The target is a DUF6265 domain-containing protein from Chitinophaga.

Target sequence: MKQFLFTCVLVAFAAFASGQSANDFQKLEWLVGKWIKVNTKPGRSGFERWESTNPGSMKGLGLTLNGSDTVFIERLQLLARDNAIYYVADVGENKTLTYFKLTSISNNGFTCEDPNHDFPRKIVYELAGKKLKVTTSGNGKSTDFFFEKE

Starting minibinder sequence: MDIFDFLKEAKESTYDPEGLEKVLKKYEKDFGNHPKYKNLFKLMKKNLEALKKASSGGASEEEIKEMKNLSDDVDFVIDAFLRLGYAYSLQ

Folding the sequences together gives this model.
Amino acid sequence: MKQFLFTCVLVAFAAFASGQSANDFQKLEWLVGKWIKVNTKPGRSGFERWESTNPGSMKGLGLTLNGSDTVFIERLQLLARDNAIYYVADVGENKTLTYFKLTSISNNGFTCEDPNHDFPRKIVYELAGKKLKVTTSGNGKSTDFFFEKE
Amino acid sequence: MDIFDFLKEAKESTYDPEGLEKVLKKYEKDFGNHPKYKNLFKLMKKNLEALKKASSGGASEEEIKEMKNLSDDVDFVIDAFLRLGYAYSLQ
């Protein structure tokens, strides 16, 4: 009798923990698509494109252009792993991945952090309709980047 | 040593040879040989040399175009550091 009640409680906690990570990752589905960089200097452009790859996984691609020339490529990921979600920056040539753990997730934004990074230590994505603001910050200083959905 | 102040001052000086030279002198001790920032610092030194050559009055059209492209590349690399903490990679 006591063992049966204990077993039911354990099953309930395990099911709840399992569903929370998957449910949280679904909140990021708004990010899928192409986001055009705005408020850039004349002659400069770019975008950030996100696509779902597997359950609990998205890949992002950032391009920065000067005129028609691609100057810079950024490879990004969102990964659900170990009951957390990570924003991962992979710039290719460094071969060192930077992991920012998501600390806040909603249907219109997220915050991710790596307090041991030199800069940035925090990245915030904020959705408002078709507009996206990305803020990077650390040590009381910040920079904003603005996008609109294509 | 403040990486944001370096990056901000570097960006503000990217097209200004006098300002860029001051930034390089100010931050060389902290960042000139730093594993993460040394390649940006090297690129900024190349940018300074190109800016000085372009302003000398004898530069060809190709040299002026090369200077502008290099300055634009430095500006974009600094933005990558400000955005994601990018650890270099112009070759």

Nobody has measured binding here: every structure and every outcome that follows is a computed prediction.

We begin with two binder mutations, p.Pro17Ala and p.Ser89Lys, and the variant scores above the starting design. Position 17, in helix 2, has no lasting contact with the target as either proline or alanine. In the terminal loop, Ser89 rests against the target's Glu93 and hydrogen-bonds to it, whereas Lys89 only grazes the target's Phe72. These contacts don't explain the gain, and we can't credit either mutation alone. Both are carried forward, and this variant becomes the current lead.

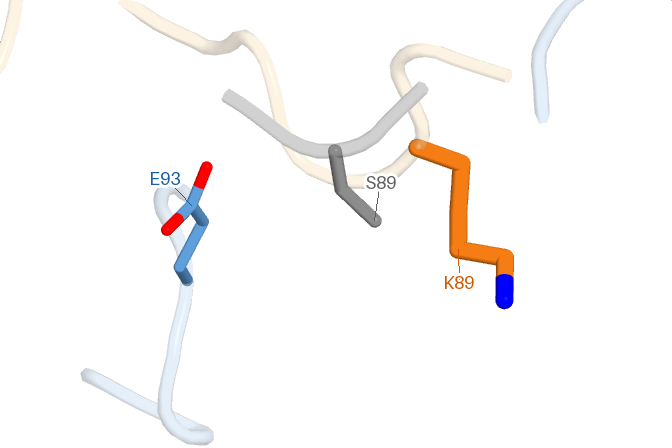
The p.Ser89Lys site beside target Glu93, with the old side chain in gray, the new one in orange and target residues in blue. These views use one predicted model apiece and draw its polar contacts as dashes; the text counts only contacts that most of the models share.

Next come p.Ala80Arg and p.Leu82Arg, both in helix 4, and the result is a large predicted loss. In the current lead, Ala80 sits against the target's Phe72, and the backbone of Leu82 hydrogen-bonds to the target's Thr136. With the arginines, the binder can no longer be placed reliably, so we have no new contacts to read. Long, charged side chains may fit poorly at one or both of these hydrophobic positions.

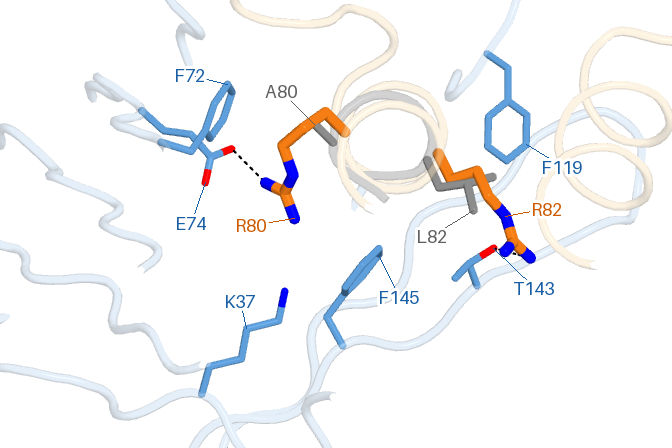
The p.Ala80Arg and p.Leu82Arg sites, with target Lys37, Phe72, Glu74, Phe119, Thr143 and Phe145.

With p.Gly85Asn, the variant scores far below the current lead. Gly85 lies in the loop after helix 4, just brushing the target's His117, Phe119 and Pro120. The asparagine version has no dependable docking position. Glycine takes little room and permits unusual backbone angles, and either property could matter here.

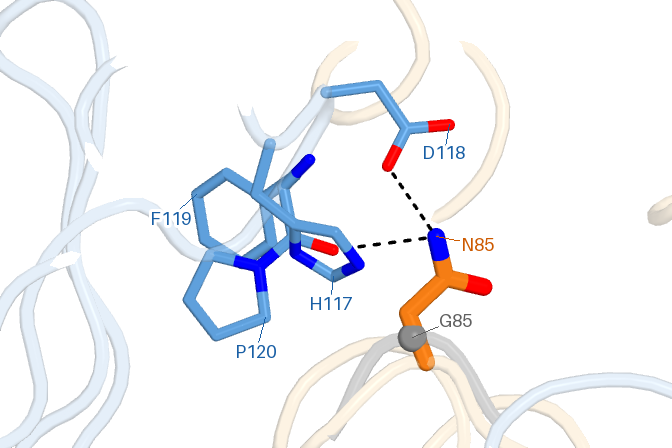
The p.Gly85Asn site beside target His117, Asp118, Phe119 and Pro120.

Now we lengthen an acidic side chain in helix 4 with p.Asp75Glu, and predicted binding is essentially unchanged. Asp75 forms salt bridges with the target's Lys41 and Arg44. Glu75 keeps both, though it no longer nestles against Arg44, and the binder's Phe76 gains contact with the target's Phe72. The flexible basic partners can apparently reach either acid. We keep aspartate.

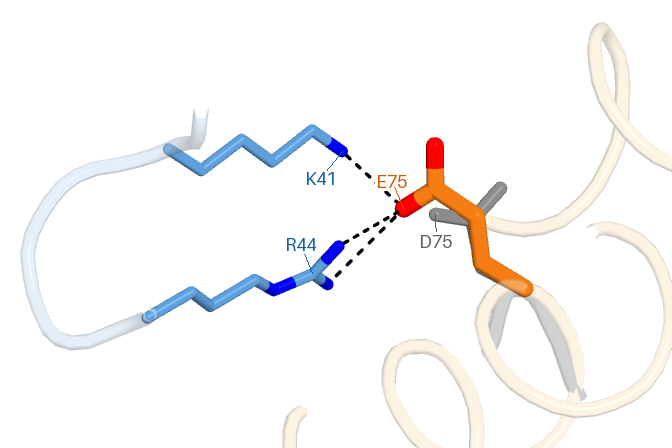
The p.Asp75Glu site with target Lys41 and Arg44.

The pair p.Phe4Tyr and p.Asp75Gly underperforms in silico. In helix 1, Tyr4 retains the phenylalanine's contacts with the target's Phe119, Lys141 and Ser142, and adds a hydrogen bond to the Ser142 backbone. Gly75, however, gives up the salt bridges and hardly reaches the target's Arg44. The binder's Tyr15 also loses its hydrogen bond to Arg44, and its Leu84 loses contact with the target's Val91. Removing the acid is a plausible cause, but this variant doesn't isolate it.

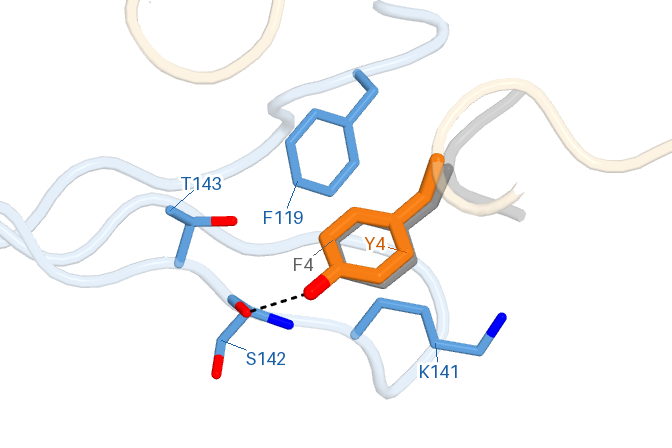
The p.Phe4Tyr site with target Phe119, Lys141, Ser142 and Thr143.

Taken alone, p.Phe4Glu is predicted to destabilize the complex greatly. Glu4 still meets the target's Phe119 and Lys141, trades Ser142 for Gly138 and Asn139, and forms a salt bridge with Arg121. Elsewhere, the binder's Lys8 hydrogen-bonds to the backbone of target Ser142 and the terminal loop adds contacts, but the binder's Asp2 loses its salt bridge to Lys141. So new contacts need not mean a better design. An aromatic ring probably covers this patch better than a carboxylate, which is costly to strip of water.

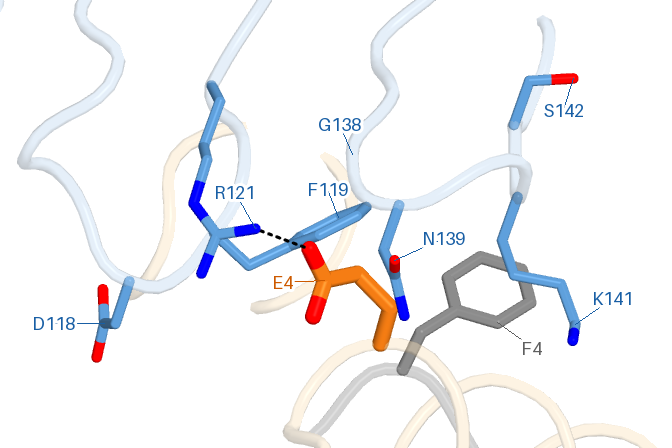
The p.Phe4Glu site with target Phe119, Arg121, Gly138, Asn139, Lys141 and Ser142.

In the terminal loop, p.Tyr86Glu scores about level with the current lead. Tyr86 lies against the target's Phe72, Glu74 and Val91, while Glu86 keeps only the Val91 contact. The ring therefore seems dispensable, but with nothing gained, tyrosine stays.

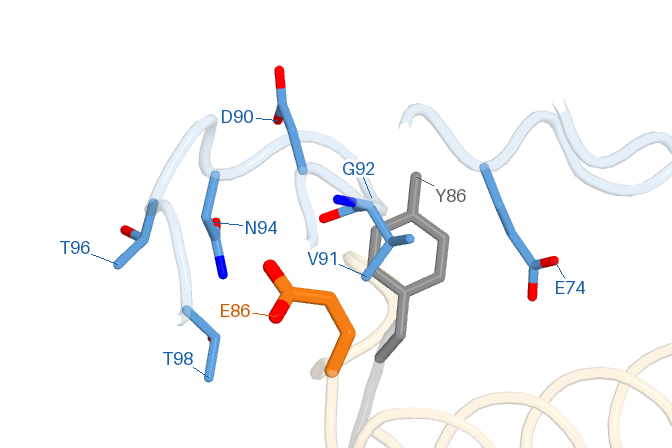
The p.Tyr86Glu site with nearby target residues, including Glu74, Asp90, Val91 and Gly92.

When we combine p.Tyr37Trp and p.Leu82Asn, predicted binding is sharply reduced. The binder's Tyr37, in a loop, hydrogen-bonds to the target's Asp118, and tryptophan replaces its hydroxyl-bearing ring with a bulkier one. Asparagine makes position 82 polar, though in principle it could keep the backbone bond to the target's Thr136. The variant's placement is too uncertain to interpret, and either mutation could be responsible.

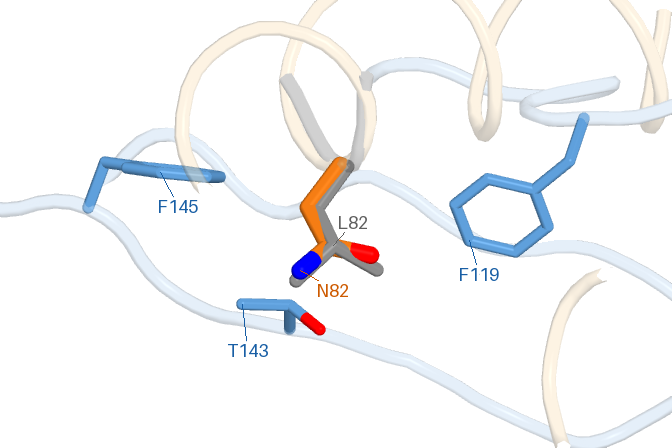
The p.Leu82Asn site, with the variant laid onto the earlier design's pose, beside target Phe119, Thr143 and Phe145.

Back at position 86, p.Tyr86Leu gives a predicted loss. Where tyrosine rests on the target's Phe72, Glu74 and Val91, leucine only skims Asp90 and Val91. Since glutamate is tolerated, losing the ring is not a sufficient explanation. Perhaps what matters is a firm contact with Val91, which tyrosine and glutamate both make.

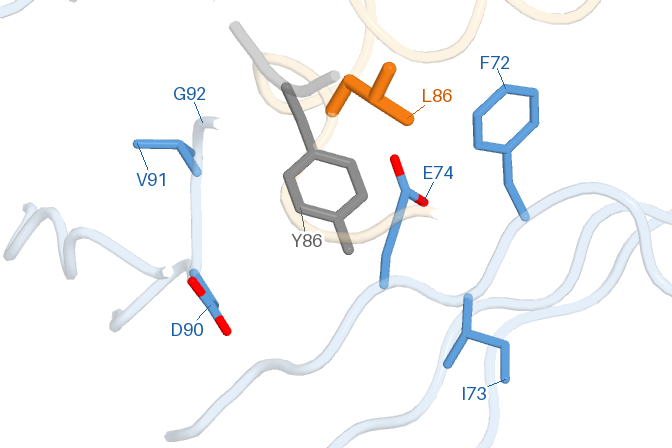
The p.Tyr86Leu site with target Phe72, Glu74, Asp90 and Val91 among its neighbors.

Two hydrophobic swaps in helix 4, p.Phe81Leu and p.Leu82Val, score below the current lead. Position 81 only lightly meets the target's Phe119 and Pro120, before and after. Val82 keeps the backbone bond to the target's Thr136 and adds contact with Thr143. Other contacts appear, including binder Ile3 with target Asp118, but the binder's Tyr15 loses its bond to Arg44 and its Leu84 leaves the target's Ala89. The smaller side chains may shift how the helix sits, although we can't separate their effects.

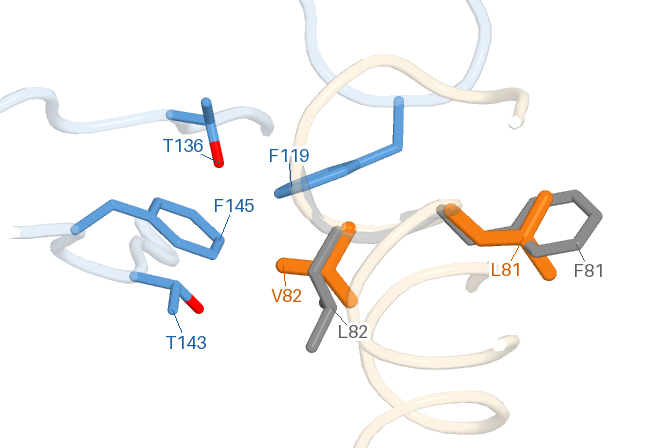
The p.Phe81Leu and p.Leu82Val sites with target Phe119, Thr136, Thr143 and Phe145.

The variant carrying p.Asp75Glu and p.Leu82Lys underperforms badly in silico. It has no reliable binding position, so we can't follow the salt bridges at 75 or the backbone bond at 82. But p.Asp75Glu alone is neutral, which points to the lysine. Every variant with a polar or charged residue at 82 has lost its placement, while the one with valine keeps it. This suggests that the side chain should be hydrophobic, even though the hydrogen bond comes from the backbone.

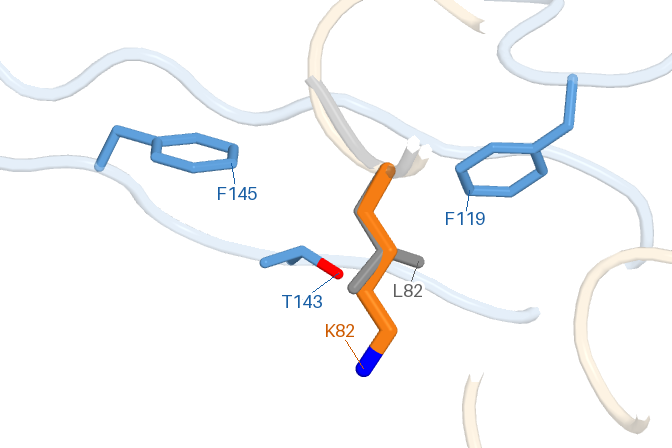
The p.Leu82Lys site with target Phe119, Thr143 and Phe145.

For p.Asp72Phe with p.Lys89Arg, we see a large predicted loss. The binder's Asp72, in helix 4, forms a salt bridge with the target's Arg44, which phenylalanine cannot do. Lys89 only grazes the target, and arginine preserves its charge. That makes position 72 the likelier cause, but the docking is uncertain and neither mutation is tested alone.

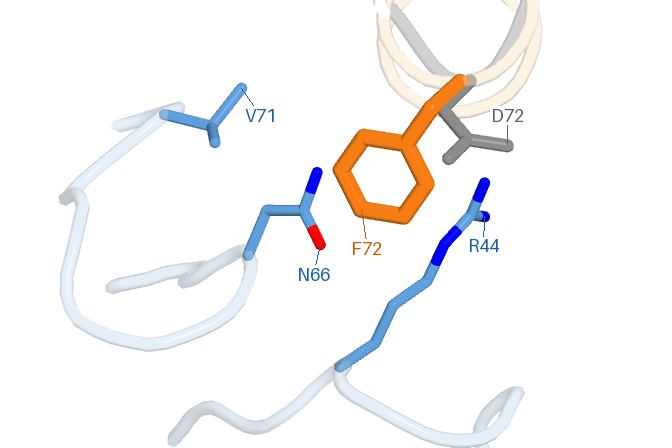
The p.Asp72Phe site, with the variant laid onto the earlier design's pose, beside target Arg44, Asn66 and Val71.

Two loop mutations, p.Lys36Asn and p.Ala87Val, are together predicted to destabilize the complex. The binder's Lys36 lies along the target's Asp118 and forms a salt bridge with it, whereas the shorter, neutral Asn36 scarcely reaches it. Ala87 brushes the target's Phe72 and Glu93, and Val87 makes no persistent contact. The missing charge pair is the more obvious explanation, though valine may contribute.

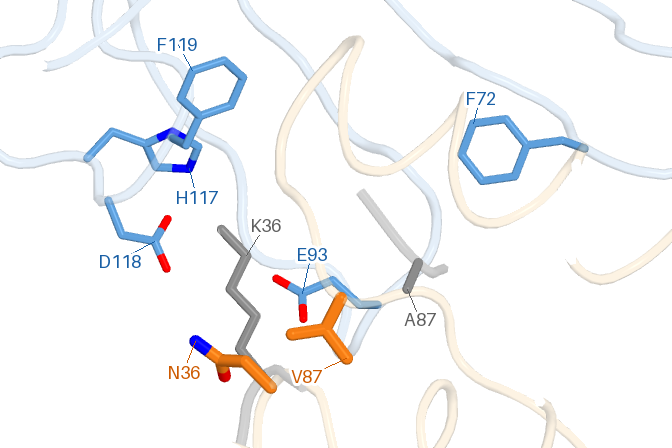
The p.Lys36Asn and p.Ala87Val sites with target Phe72, Glu93, His117, Asp118 and Phe119.

Pairing p.Asp5Glu with p.Lys36Asn puts the variant far below the current lead. The binder's Asp5, in helix 1, forms a salt bridge with the target's Lys141, and Lys36 forms one with Asp118. With both changed, the model can't settle on a placement. Asn36 still allows docking in the previous variant, so the longer acid at position 5 may add a cost, alone or in combination.

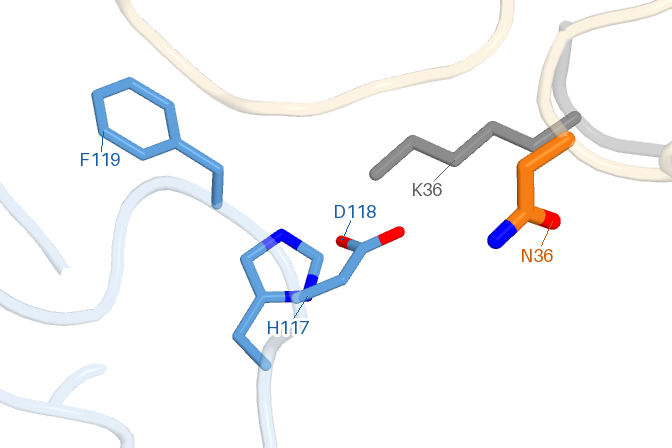
The p.Lys36Asn site beside target His117, Asp118 and Phe119.

With p.Phe76Gln in helix 4, the variant strongly outperforms the current lead in silico. Phe76 lies against the target's Arg44, Thr64, Asn66 and Val71, a mostly polar patch. Gln76 stays against Arg44 and Thr64 and adds a hydrogen bond to Arg44, so its amide plausibly suits this surface better than a ring.

The surrounding network also rearranges. The binder's Asn69 makes a backbone hydrogen bond with Arg44, its Asp73 forms a salt bridge with that arginine, and its Tyr15 settles against the target's Lys41. In exchange, Tyr15 and Asp72 lose their bonds to Arg44, and Asp75 loses its salt bridge to Lys41. This variant becomes the current lead.

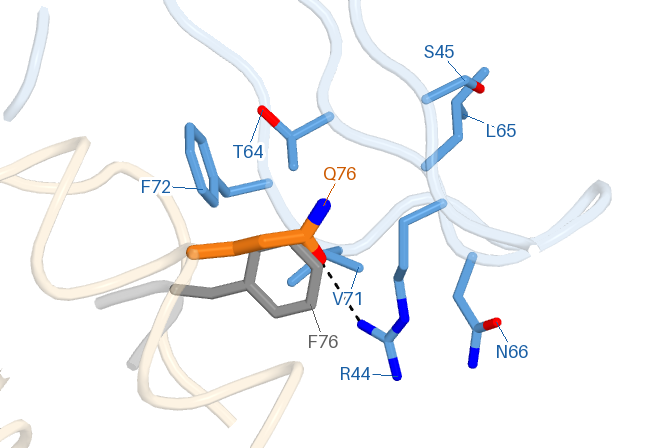
The p.Phe76Gln site with target Arg44, Thr64, Leu65, Asn66, Val71 and Phe72.

On this background we revisit p.Gly85Asn, and predicted binding is reduced. This time the binder docks, and glycine's faint contacts give way to hydrogen bonds from Asn85 to the target's Asp118 and the backbone of Phe119. Binder residues 75, 76 and 86 also gain contacts, but the binder's Leu84 loses its hold on the target's Glu74 and Leu76. Accommodating asparagine may displace the neighboring leucine. Glycine is favored on both backgrounds, and it stays.

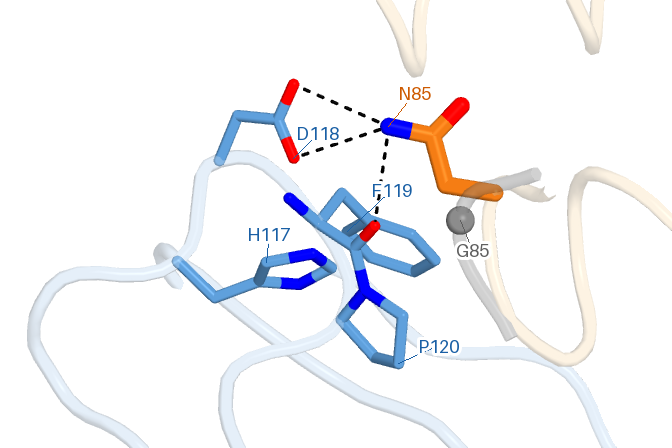
The p.Gly85Asn site on the Gln76 background, with target His117, Asp118, Phe119 and Pro120.

The best design overall carries p.Pro17Ala, p.Phe76Gln and p.Ser89Lys. It scores far above the starting design, and its interface is predicted with confidence.

Final sequence: MDIFDFLKEAKESTYDAEGLEKVLKKYEKDFGNHPKYKNLFKLMKKNLEALKKASSGGASEEEIKEMKNLSDDVDQVIDAFLRLGYAYKLQ

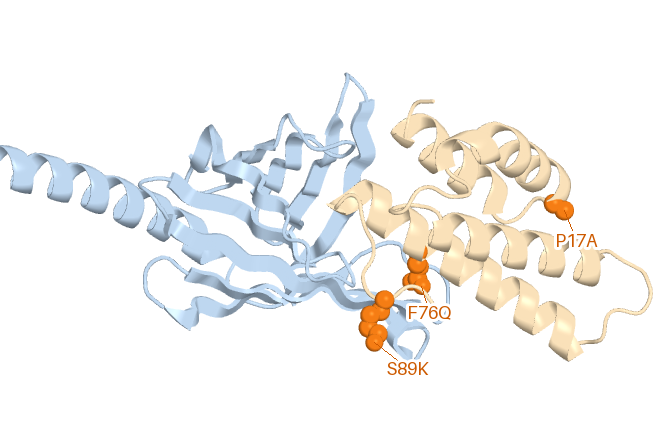
The whole final complex, with the target in pale blue, the binder in pale orange and the side chains that differ from the start as orange spheres.

So what does this target want from a binder? The predictions favor a helix 4 that offers polar partners to the target's Arg44, with glutamine at 76 and an acid at 73. Further along, binder Asp79 pairs with target Lys37. Binder Arg83 pairs with target Glu48, hydrogen-bonds to Tyr87 and Tyr125, and lies against Val134 and Phe145, while binder Leu84 rests on target Glu74, Leu76, Tyr87 and Val91. Positions 73, 79, 83 and 84 are never mutated, so their case rests on modelled contacts alone.

Around these, the predictions favor a hydrophobic residue at 82, glycine at 85, and a side chain at 86 that holds the target's Val91. They favor an aromatic ring at 4 against the target's Phe119, flanked by aspartates at 2 and 5 for its Lys141, and they support keeping Lys36 and Tyr37 facing its Asp118. They disfavor glutamate at 4, asparagine at 85, leucine at 86 and, judging from paired mutations, polar or charged residues at 82. Above all, they favor matching each side chain to the surface it faces over simply adding contacts.